Student: The target is a PadR family transcriptional regulator from Mycobacteriaceae: MDDSATLRGTELRYALTMYLLQHGPTSITDLIAALHEQGFAIVGHPPKSVSDALRWEMEHGRVYRRRRAVYAAWDDIPRATEYRIHQRVLTLREQAGRIRSEAGN

The starting binder is a nanobody, numbered sequentially: QVQLVESGGGLVRTGGSLRLSCAASGSTSSPPGAKWYRQAPGLQREWIATITSSGFTYYASSVEGRFTGSRENEETVYLYLNNLEPEDTAVYYCEVIFRRTREAYWGQGTQVTVSS

The predicted pose of the binder on its target:
Amino acid sequence: MDDSATLRGTELRYALTMYLLQHGPTSITDLIAALHEQGFAIVGHPPKSVSDALRWEMEHGRVYRRRRAVYAAWDDIPRATEYRIHQRVLTLREQAGRIRSEAGN
Amino acid sequence: QVQLVESGGGLVRTGGSLRLSCAASGSTSSPPGAKWYRQAPGLQREWIATITSSGFTYYASSVEGRFTGSRENEETVYLYLNNLEPEDTAVYYCEVIFRRTREAYWGQGTQVTVSS
């Protein structure tokens, strides 16, 4: 398993926020499944890692909890921050896709 | 009270185009951004697009390349539907969330019907 496709820290936080922007309110279980389907692994214990990352994003005004275990992204994230998230996650997804296609070697 | 009104739906032929509008009324003057959903009869509501206050747009794969969201003024968010197909037939909803209330608002929806 290639650690370059393992999400942690800022990359995990941004991948979650970007997914929520793109798909609307989503549960932690579905977030984990979605990241795996995109070709990522999640550092540590995924339910805890995702929960902690979402808490960080809530503290920084990008995500909110809509109801128990369901999260959504705010629609008013500052432009510079949203651009940075967008660019970083596009790169991460491209890299994960490349790694998956090469793993069949 | 914030009230959202979706409009611009109608009956069009396959390949046709429509422009949907989402406008807020009440004590809150303008939405910061909006999410668009649609619901076909018997199906679950499906997210299709997000337009942020910063002007970024995001689309579900089923509509990407055909639908374009925009915020052309402070009061209205639009969704342009192009190259419509029968499977696009649904009631279309916009959802707006205001940071102060943390509540989601949406209206009764606007019907889009695409005939073959």

Where do they meet?

Tutor: Around the target's helical Leu21, Gln22, Arg79 and Glu82, its strand residues Tyr64 and Arg66, and its Trp74–Ile77 loop. All structures and outcomes here are computed predictions, unchecked by experiment.

Student: Swapped residues are the binder's, and those they touch are the target's. CDR2's Ser54 hydrogen-bonds to Ile77 and Arg79; CDR3's Arg102 rests on Trp74. True or false: serine 54 to asparagine with arginine 102 to methionine changes predicted binding very little.

Tutor: True, so the start remains the parent sequence. Asn54 still bonds to both partners and Met102 covers Trp74, which probably explains the tie.

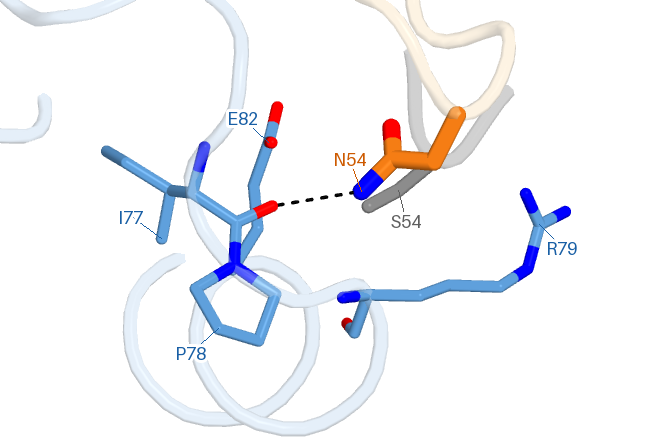
Serine 54 to asparagine near Ile77 and Arg79, with old side chains gray, new ones orange and target residues blue. The close-ups each come from a single predicted structure, whose polar contacts are dashed; the description keeps to bonds found in a majority of the models.

Student: CDR2's Thr52 and Tyr58 hydrogen-bond to Glu82; CDR3's Ile97 touches Tyr64 and Trp74. Is predicted binding worse with threonine 52 to tyrosine, tyrosine 58 to phenylalanine and isoleucine 97 to valine?

Tutor: Yes, worse, with no reliable pose. Removing both hydroxyls that held Glu82 may contribute.

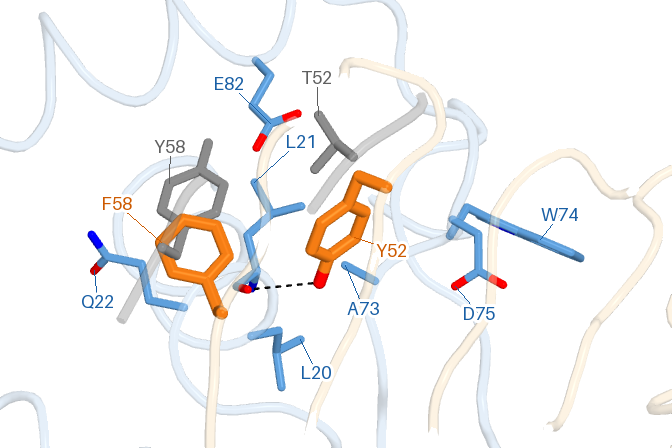
Tyrosine 58 to phenylalanine and threonine 52 to tyrosine near Leu21 and Glu82.

Student: CDR1's Gly33 grazes Asp75. CDR3's Arg99 bonds to Gly61's backbone, lies on Trp74 and salt-bridges Asp76. Say we engineer glycine 33 to leucine, arginine 99 to lysine and arginine 102 to lysine. Predicted gain, loss or no real change?

Tutor: A large loss, leaving the placement uncertain. Lysine keeps the charge but lacks arginine's flat, multiply bonding tip; leucine might also crowd the loop.

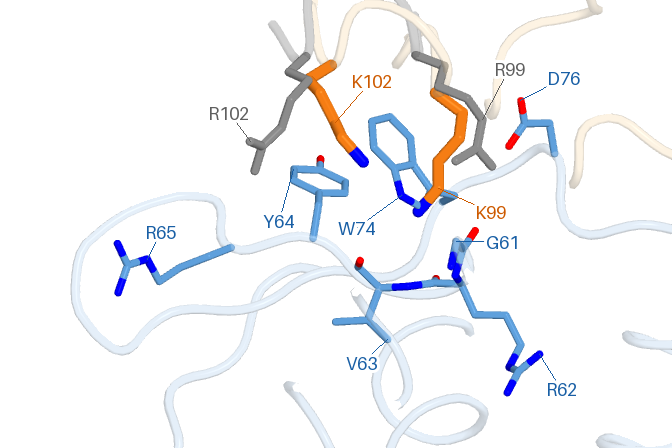
Arginines 99 and 102 to lysine near Trp74 and Asp76, overlaid on the parent's pose.

Student: Tyr58 also nestles against Met18, Leu21, Gln22 and His86. True or false: serine 54 to aspartate with tyrosine 58 to phenylalanine barely alters predicted binding.

Tutor: False; it deteriorates sharply, and no convincing pose emerges. Phenylalanine cannot hydrogen-bond to Glu82, and aspartate may repel that nearby acid.

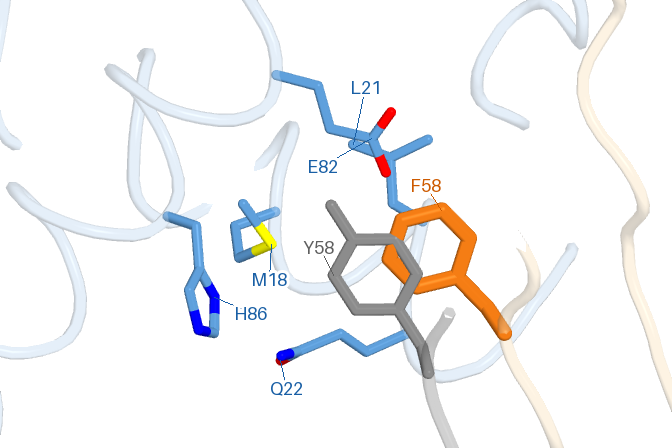
Tyrosine 58 to phenylalanine near Leu21, Glu82 and His86.

Student: CDR1's Ala34 skims Asp75. Is the design with alanine 34 to valine, threonine 52 to arginine and arginine 102 to glycine expected to bind worse?

Tutor: Yes. Arg52 salt-bridges Asp75 and Glu82, but Val34 makes no lasting contact, Gly102 leaves Trp74, and binder Ser53 loses its backbone pairing with Asp75. Those losses may outweigh the new bridges.

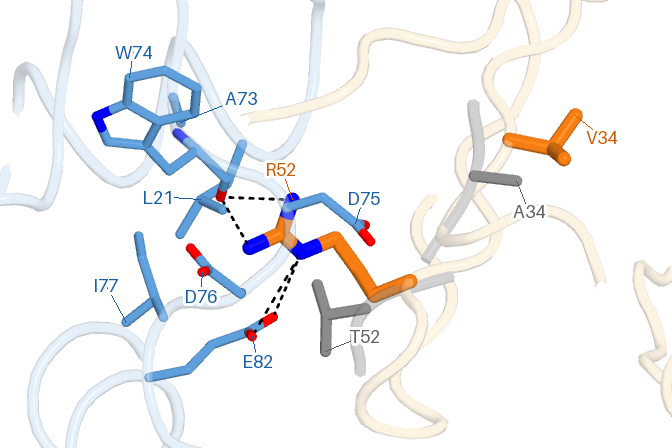
Threonine 52 to arginine and alanine 34 to valine near Asp75 and Glu82.

Student: Gly33 and Arg99 both face the acidic loop. With glycine 33 to aspartate and arginine 99 to tyrosine, is a gain, a loss or little change predicted?

Tutor: A large loss, without a dependable pose. Adding an acid near Asp75 while removing Asp76's positive partner plausibly sets up repulsion.

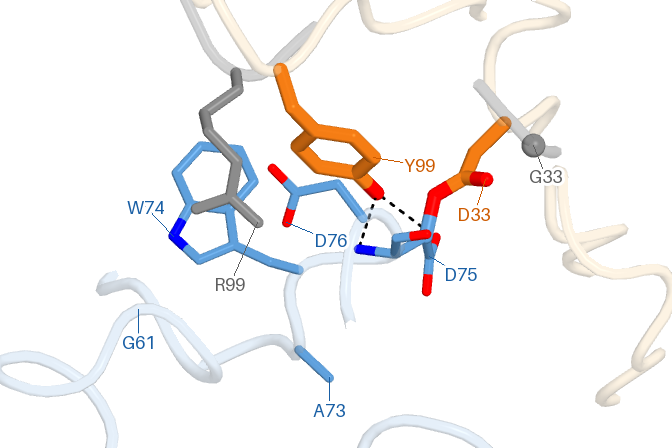
Arginine 99 to tyrosine and glycine 33 to aspartate near Asp75 and Asp76.

Student: CDR3's Glu95 salt-bridges Arg66. True or false: serine 54 to isoleucine with glutamate 95 to alanine hardly affects predicted binding.

Tutor: False; it falls steeply, and the pose is unresolved. Both swaps remove polar side-chain bonds, so either could be responsible.

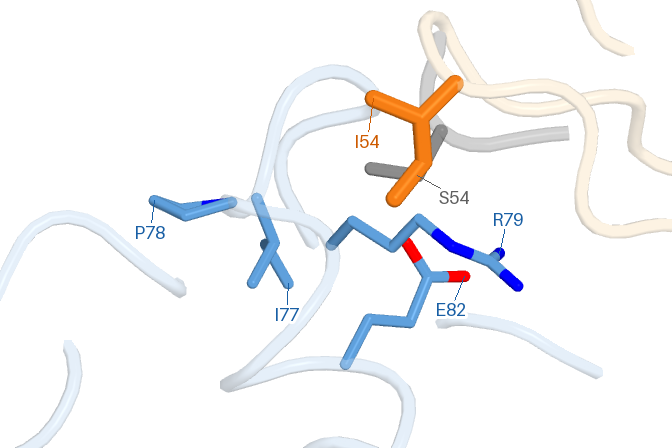
Serine 54 to isoleucine near Ile77 and Arg79, overlaid on the parent's pose.

Student: CDR1's Lys35 salt-bridges Asp75, CDR2's Phe56 touches Glu82, Tyr83 and His86, and CDR3's Ala104 brushes Arg66. Is predicted binding worse with lysine 35 to glutamate, phenylalanine 56 to histidine and alanine 104 to tryptophan?

Tutor: Yes, far worse, with no trustworthy pose. Charge reversal beside Asp75 is a likely culprit, though it isn't isolated.

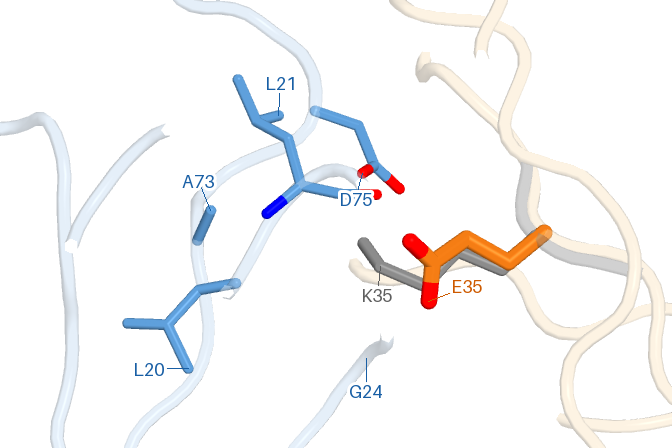
Lysine 35 to glutamate near Gly24 and Asp75, overlaid on the parent's pose.

Student: Say we change Glu82's hydrogen-bond partners, threonine 52 to serine and tyrosine 58 to valine. Predicted gain, loss or neither?

Tutor: A large loss, with the placement in doubt. Serine keeps a hydroxyl, but valine probably cannot replace tyrosine's reach or broad packing.

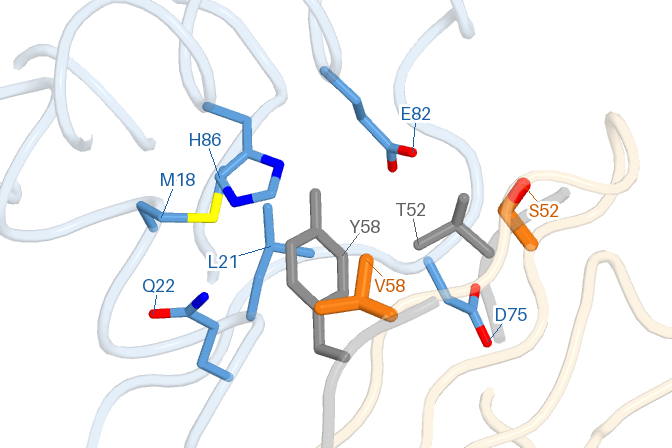
Tyrosine 58 to valine and threonine 52 to serine near Leu21 and Glu82.

Student: Ala34 borders Asp75, Phe56 the Glu82 helix, and Ile97 Tyr64 and Trp74. True or false: alanine 34 to valine, phenylalanine 56 to isoleucine and isoleucine 97 to valine change predicted binding very little.

Tutor: False; it improves greatly, and this becomes the parent sequence. Ile56 lies against Arg79 and Glu82, both valines keep their predecessors' contacts, and framework Tyr37 gains a bond to target Arg66. Smaller side chains at 56 and 97 may let the binder settle better, but no single swap can take credit.

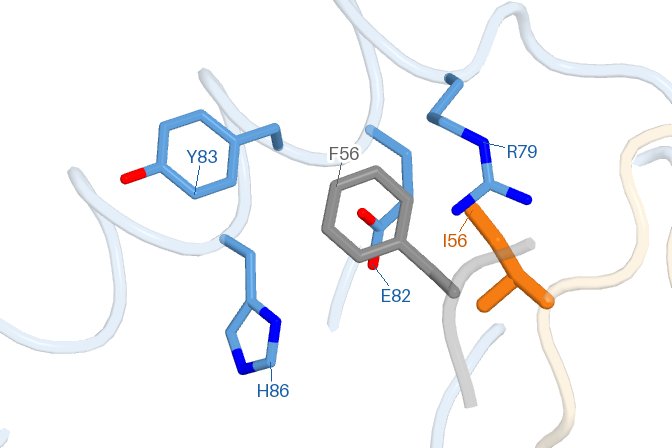
Phenylalanine 56 to isoleucine near Arg79, Glu82, Tyr83 and His86.

Student: Now Thr52 rests on Asp75, and Arg102 only grazes Trp74. Is predicted binding worse with threonine 52 to leucine and arginine 102 to methionine?

Tutor: No, it's better, and both swaps join the parent sequence. Leu52 reaches Leu21 as well as Asp75, while Met102 covers Tyr64 and Trp74. Added hydrophobic packing is the likely reason.

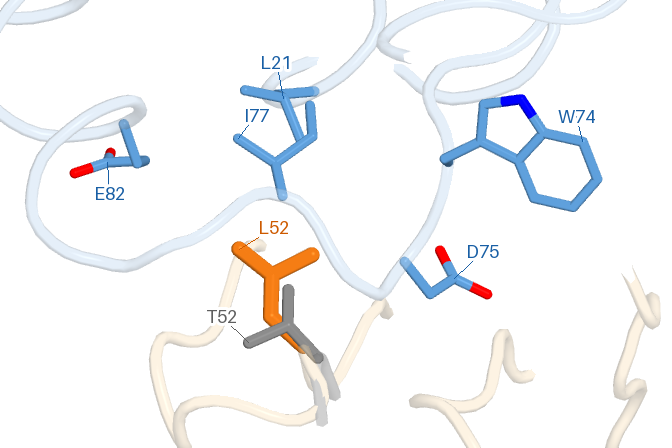
Threonine 52 to leucine near Leu21 and Asp75.

Student: Gly33 skirts Asp75, CDR2's Ser53 pairs backbones with it, and Ser54 meets Arg79. Say we engineer glycine 33 to arginine, serine 53 to tyrosine and serine 54 to tyrosine. Which way does the prediction go?

Tutor: A large loss, with no credible pose. So much added bulk may block the backbones' close approach.

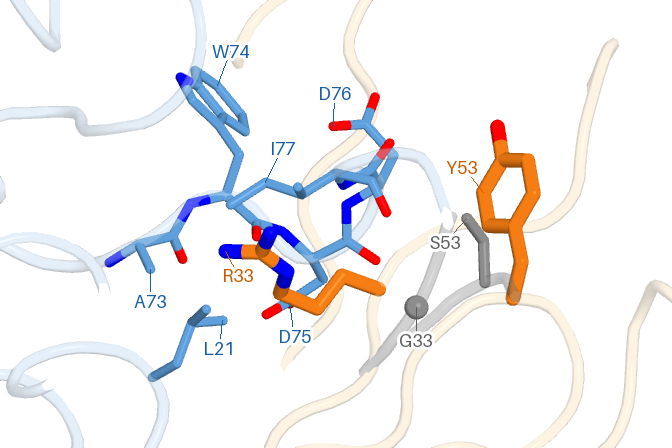
Glycine 33 to arginine and serine 53 to tyrosine near Asp75 and Asp76, overlaid on the parent's pose.

Student: Leu52 touches Leu21, while Val97 and Arg99 share Trp74. True or false: leucine 52 to alanine, valine 97 to tyrosine and arginine 99 to histidine leave predicted binding much the same.

Tutor: False; it deteriorates badly. Tyr97 keeps its aromatic partners, but Ala52 misses Leu21, and His99 loses Gly61 and only hydrogen-bonds to Asp76. Shorter reach at both positions probably hurts.

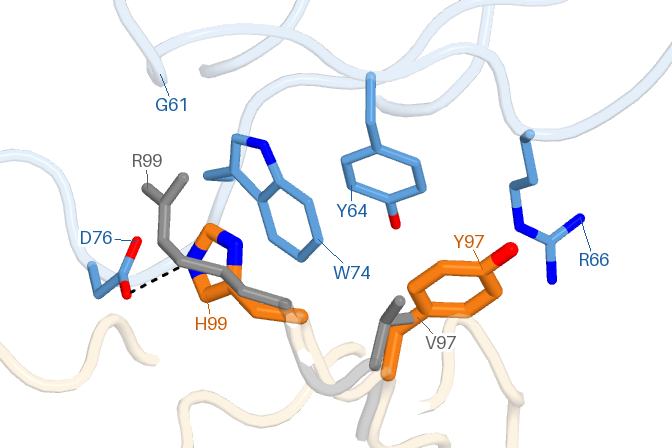
Arginine 99 to histidine and valine 97 to tyrosine near Tyr64, Trp74 and Asp76.

Student: Ser54's backbone bonds to Arg79, and Tyr58's hydroxyl to Glu82. Is predicted binding worse with serine 54 to proline and tyrosine 58 to phenylalanine?

Tutor: Yes, much worse, and the pose is uncertain. Proline lacks a backbone NH and phenylalanine a hydroxyl, so both bonds may vanish.

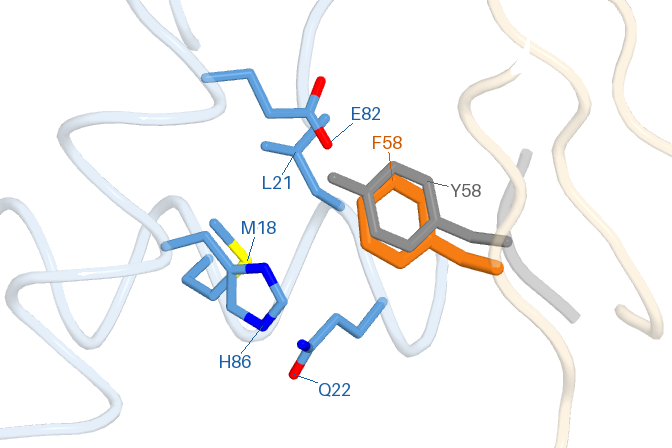
Tyrosine 58 to phenylalanine near Leu21, Gln22 and Glu82.

Student: Val34 brushes Asp75; Arg99 holds Gly61, Trp74 and Asp76. Say we make valine 34 to glutamine and arginine 99 to isoleucine. Predicted gain, loss or no real change?

Tutor: A large loss. Gln34 stays marginal and Ile99 keeps only Trp74, suggesting that packing cannot replace arginine's polar bonds.

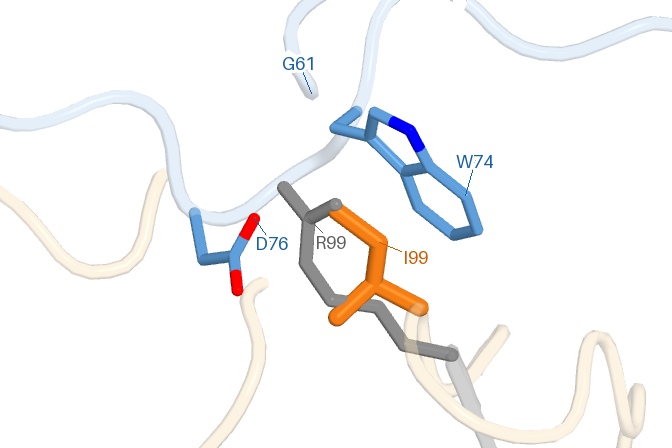
Arginine 99 to isoleucine near Gly61, Trp74 and Asp76.

Student: In CDR2, Thr50 grazes Asp75, Ser53 touches Asp75 and Asp76, and Gly55 skims Arg79. True or false: threonine 50 to lysine, serine 53 to arginine and glycine 55 to glutamate scarcely shift predicted binding.

Tutor: False; it deteriorates. Lys50 bonds to the backbone of Leu20, Leu21 and His23, while Arg53 and Glu55 form no salt bridges. Binder Lys35 loses its bond to Ala73, but the contacts don't clearly explain the decline.

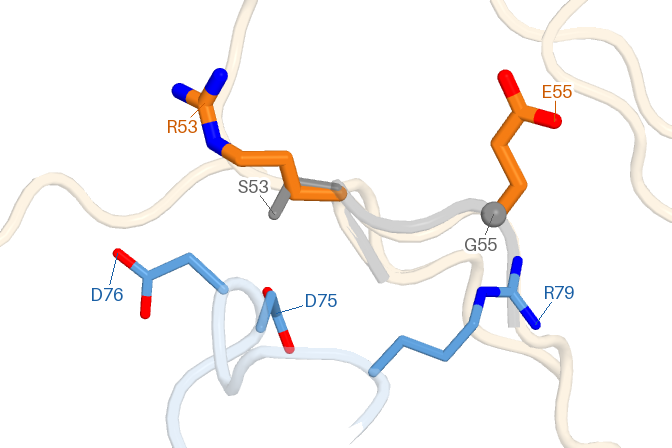
Serine 53 to arginine and glycine 55 to glutamate near Asp75, Asp76 and Arg79.

Student: Ser53 and Arg99 both contact Asp76, and Gly55 borders Arg79. Is predicted binding worse with serine 53 to alanine, glycine 55 to glutamate and arginine 99 to glutamate?

Tutor: Yes, far worse. Ala53 keeps the backbone pairing and Glu55 makes no steady contact. Glu99 puts a negative charge beside Asp76, probably turning attraction into repulsion.

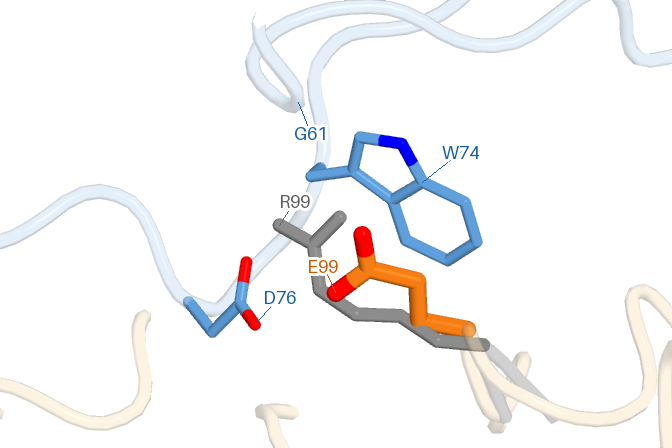
Arginine 99 to glutamate near Gly61, Trp74 and Asp76.

Student: Which design is best overall?

Tutor: The one carrying Val34, Leu52, Ile56, Val97 and Met102, predicted to bind far better than the start, with a confidently modelled interface: QVQLVESGGGLVRTGGSLRLSCAASGSTSSPPGVKWYRQAPGLQREWIATILSSGITYYASSVEGRFTGSRENEETVYLYLNNLEPEDTAVYYCEVVFRRTMEAYWGQGTQVTVSS

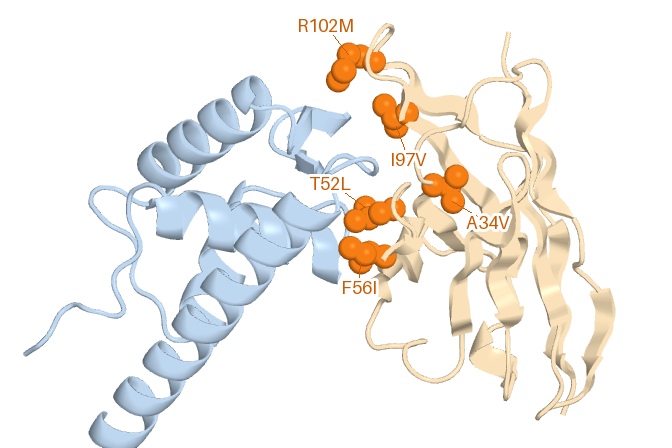
The final complex, target pale blue and binder pale orange, with changed side chains as orange spheres.

Student: What does this target want from a binder?

Tutor: The predictions favor complementary charges: binder Lys35 against target Asp75, Arg99 against Asp76, and Glu95 against Arg66. They favor medium-sized hydrophobic side chains: Leu52 on Leu21, Ile56 along Arg79 and Glu82, and Val97 and Met102 on Tyr64 and Trp74. Tyr58 supplies a ring and a hydroxyl for Glu82, Ser53 and Ser54 make backbone bonds, and framework Tyr37 and Trp47 cover the region around target Pro25.

They disfavor replacing Arg99, Tyr58 or Gly33, placing acids opposite Asp75 and Asp76, and putting bulky residues or proline at 54, where asparagine appears tolerated. Since the swaps come in groups, each preference remains an inference.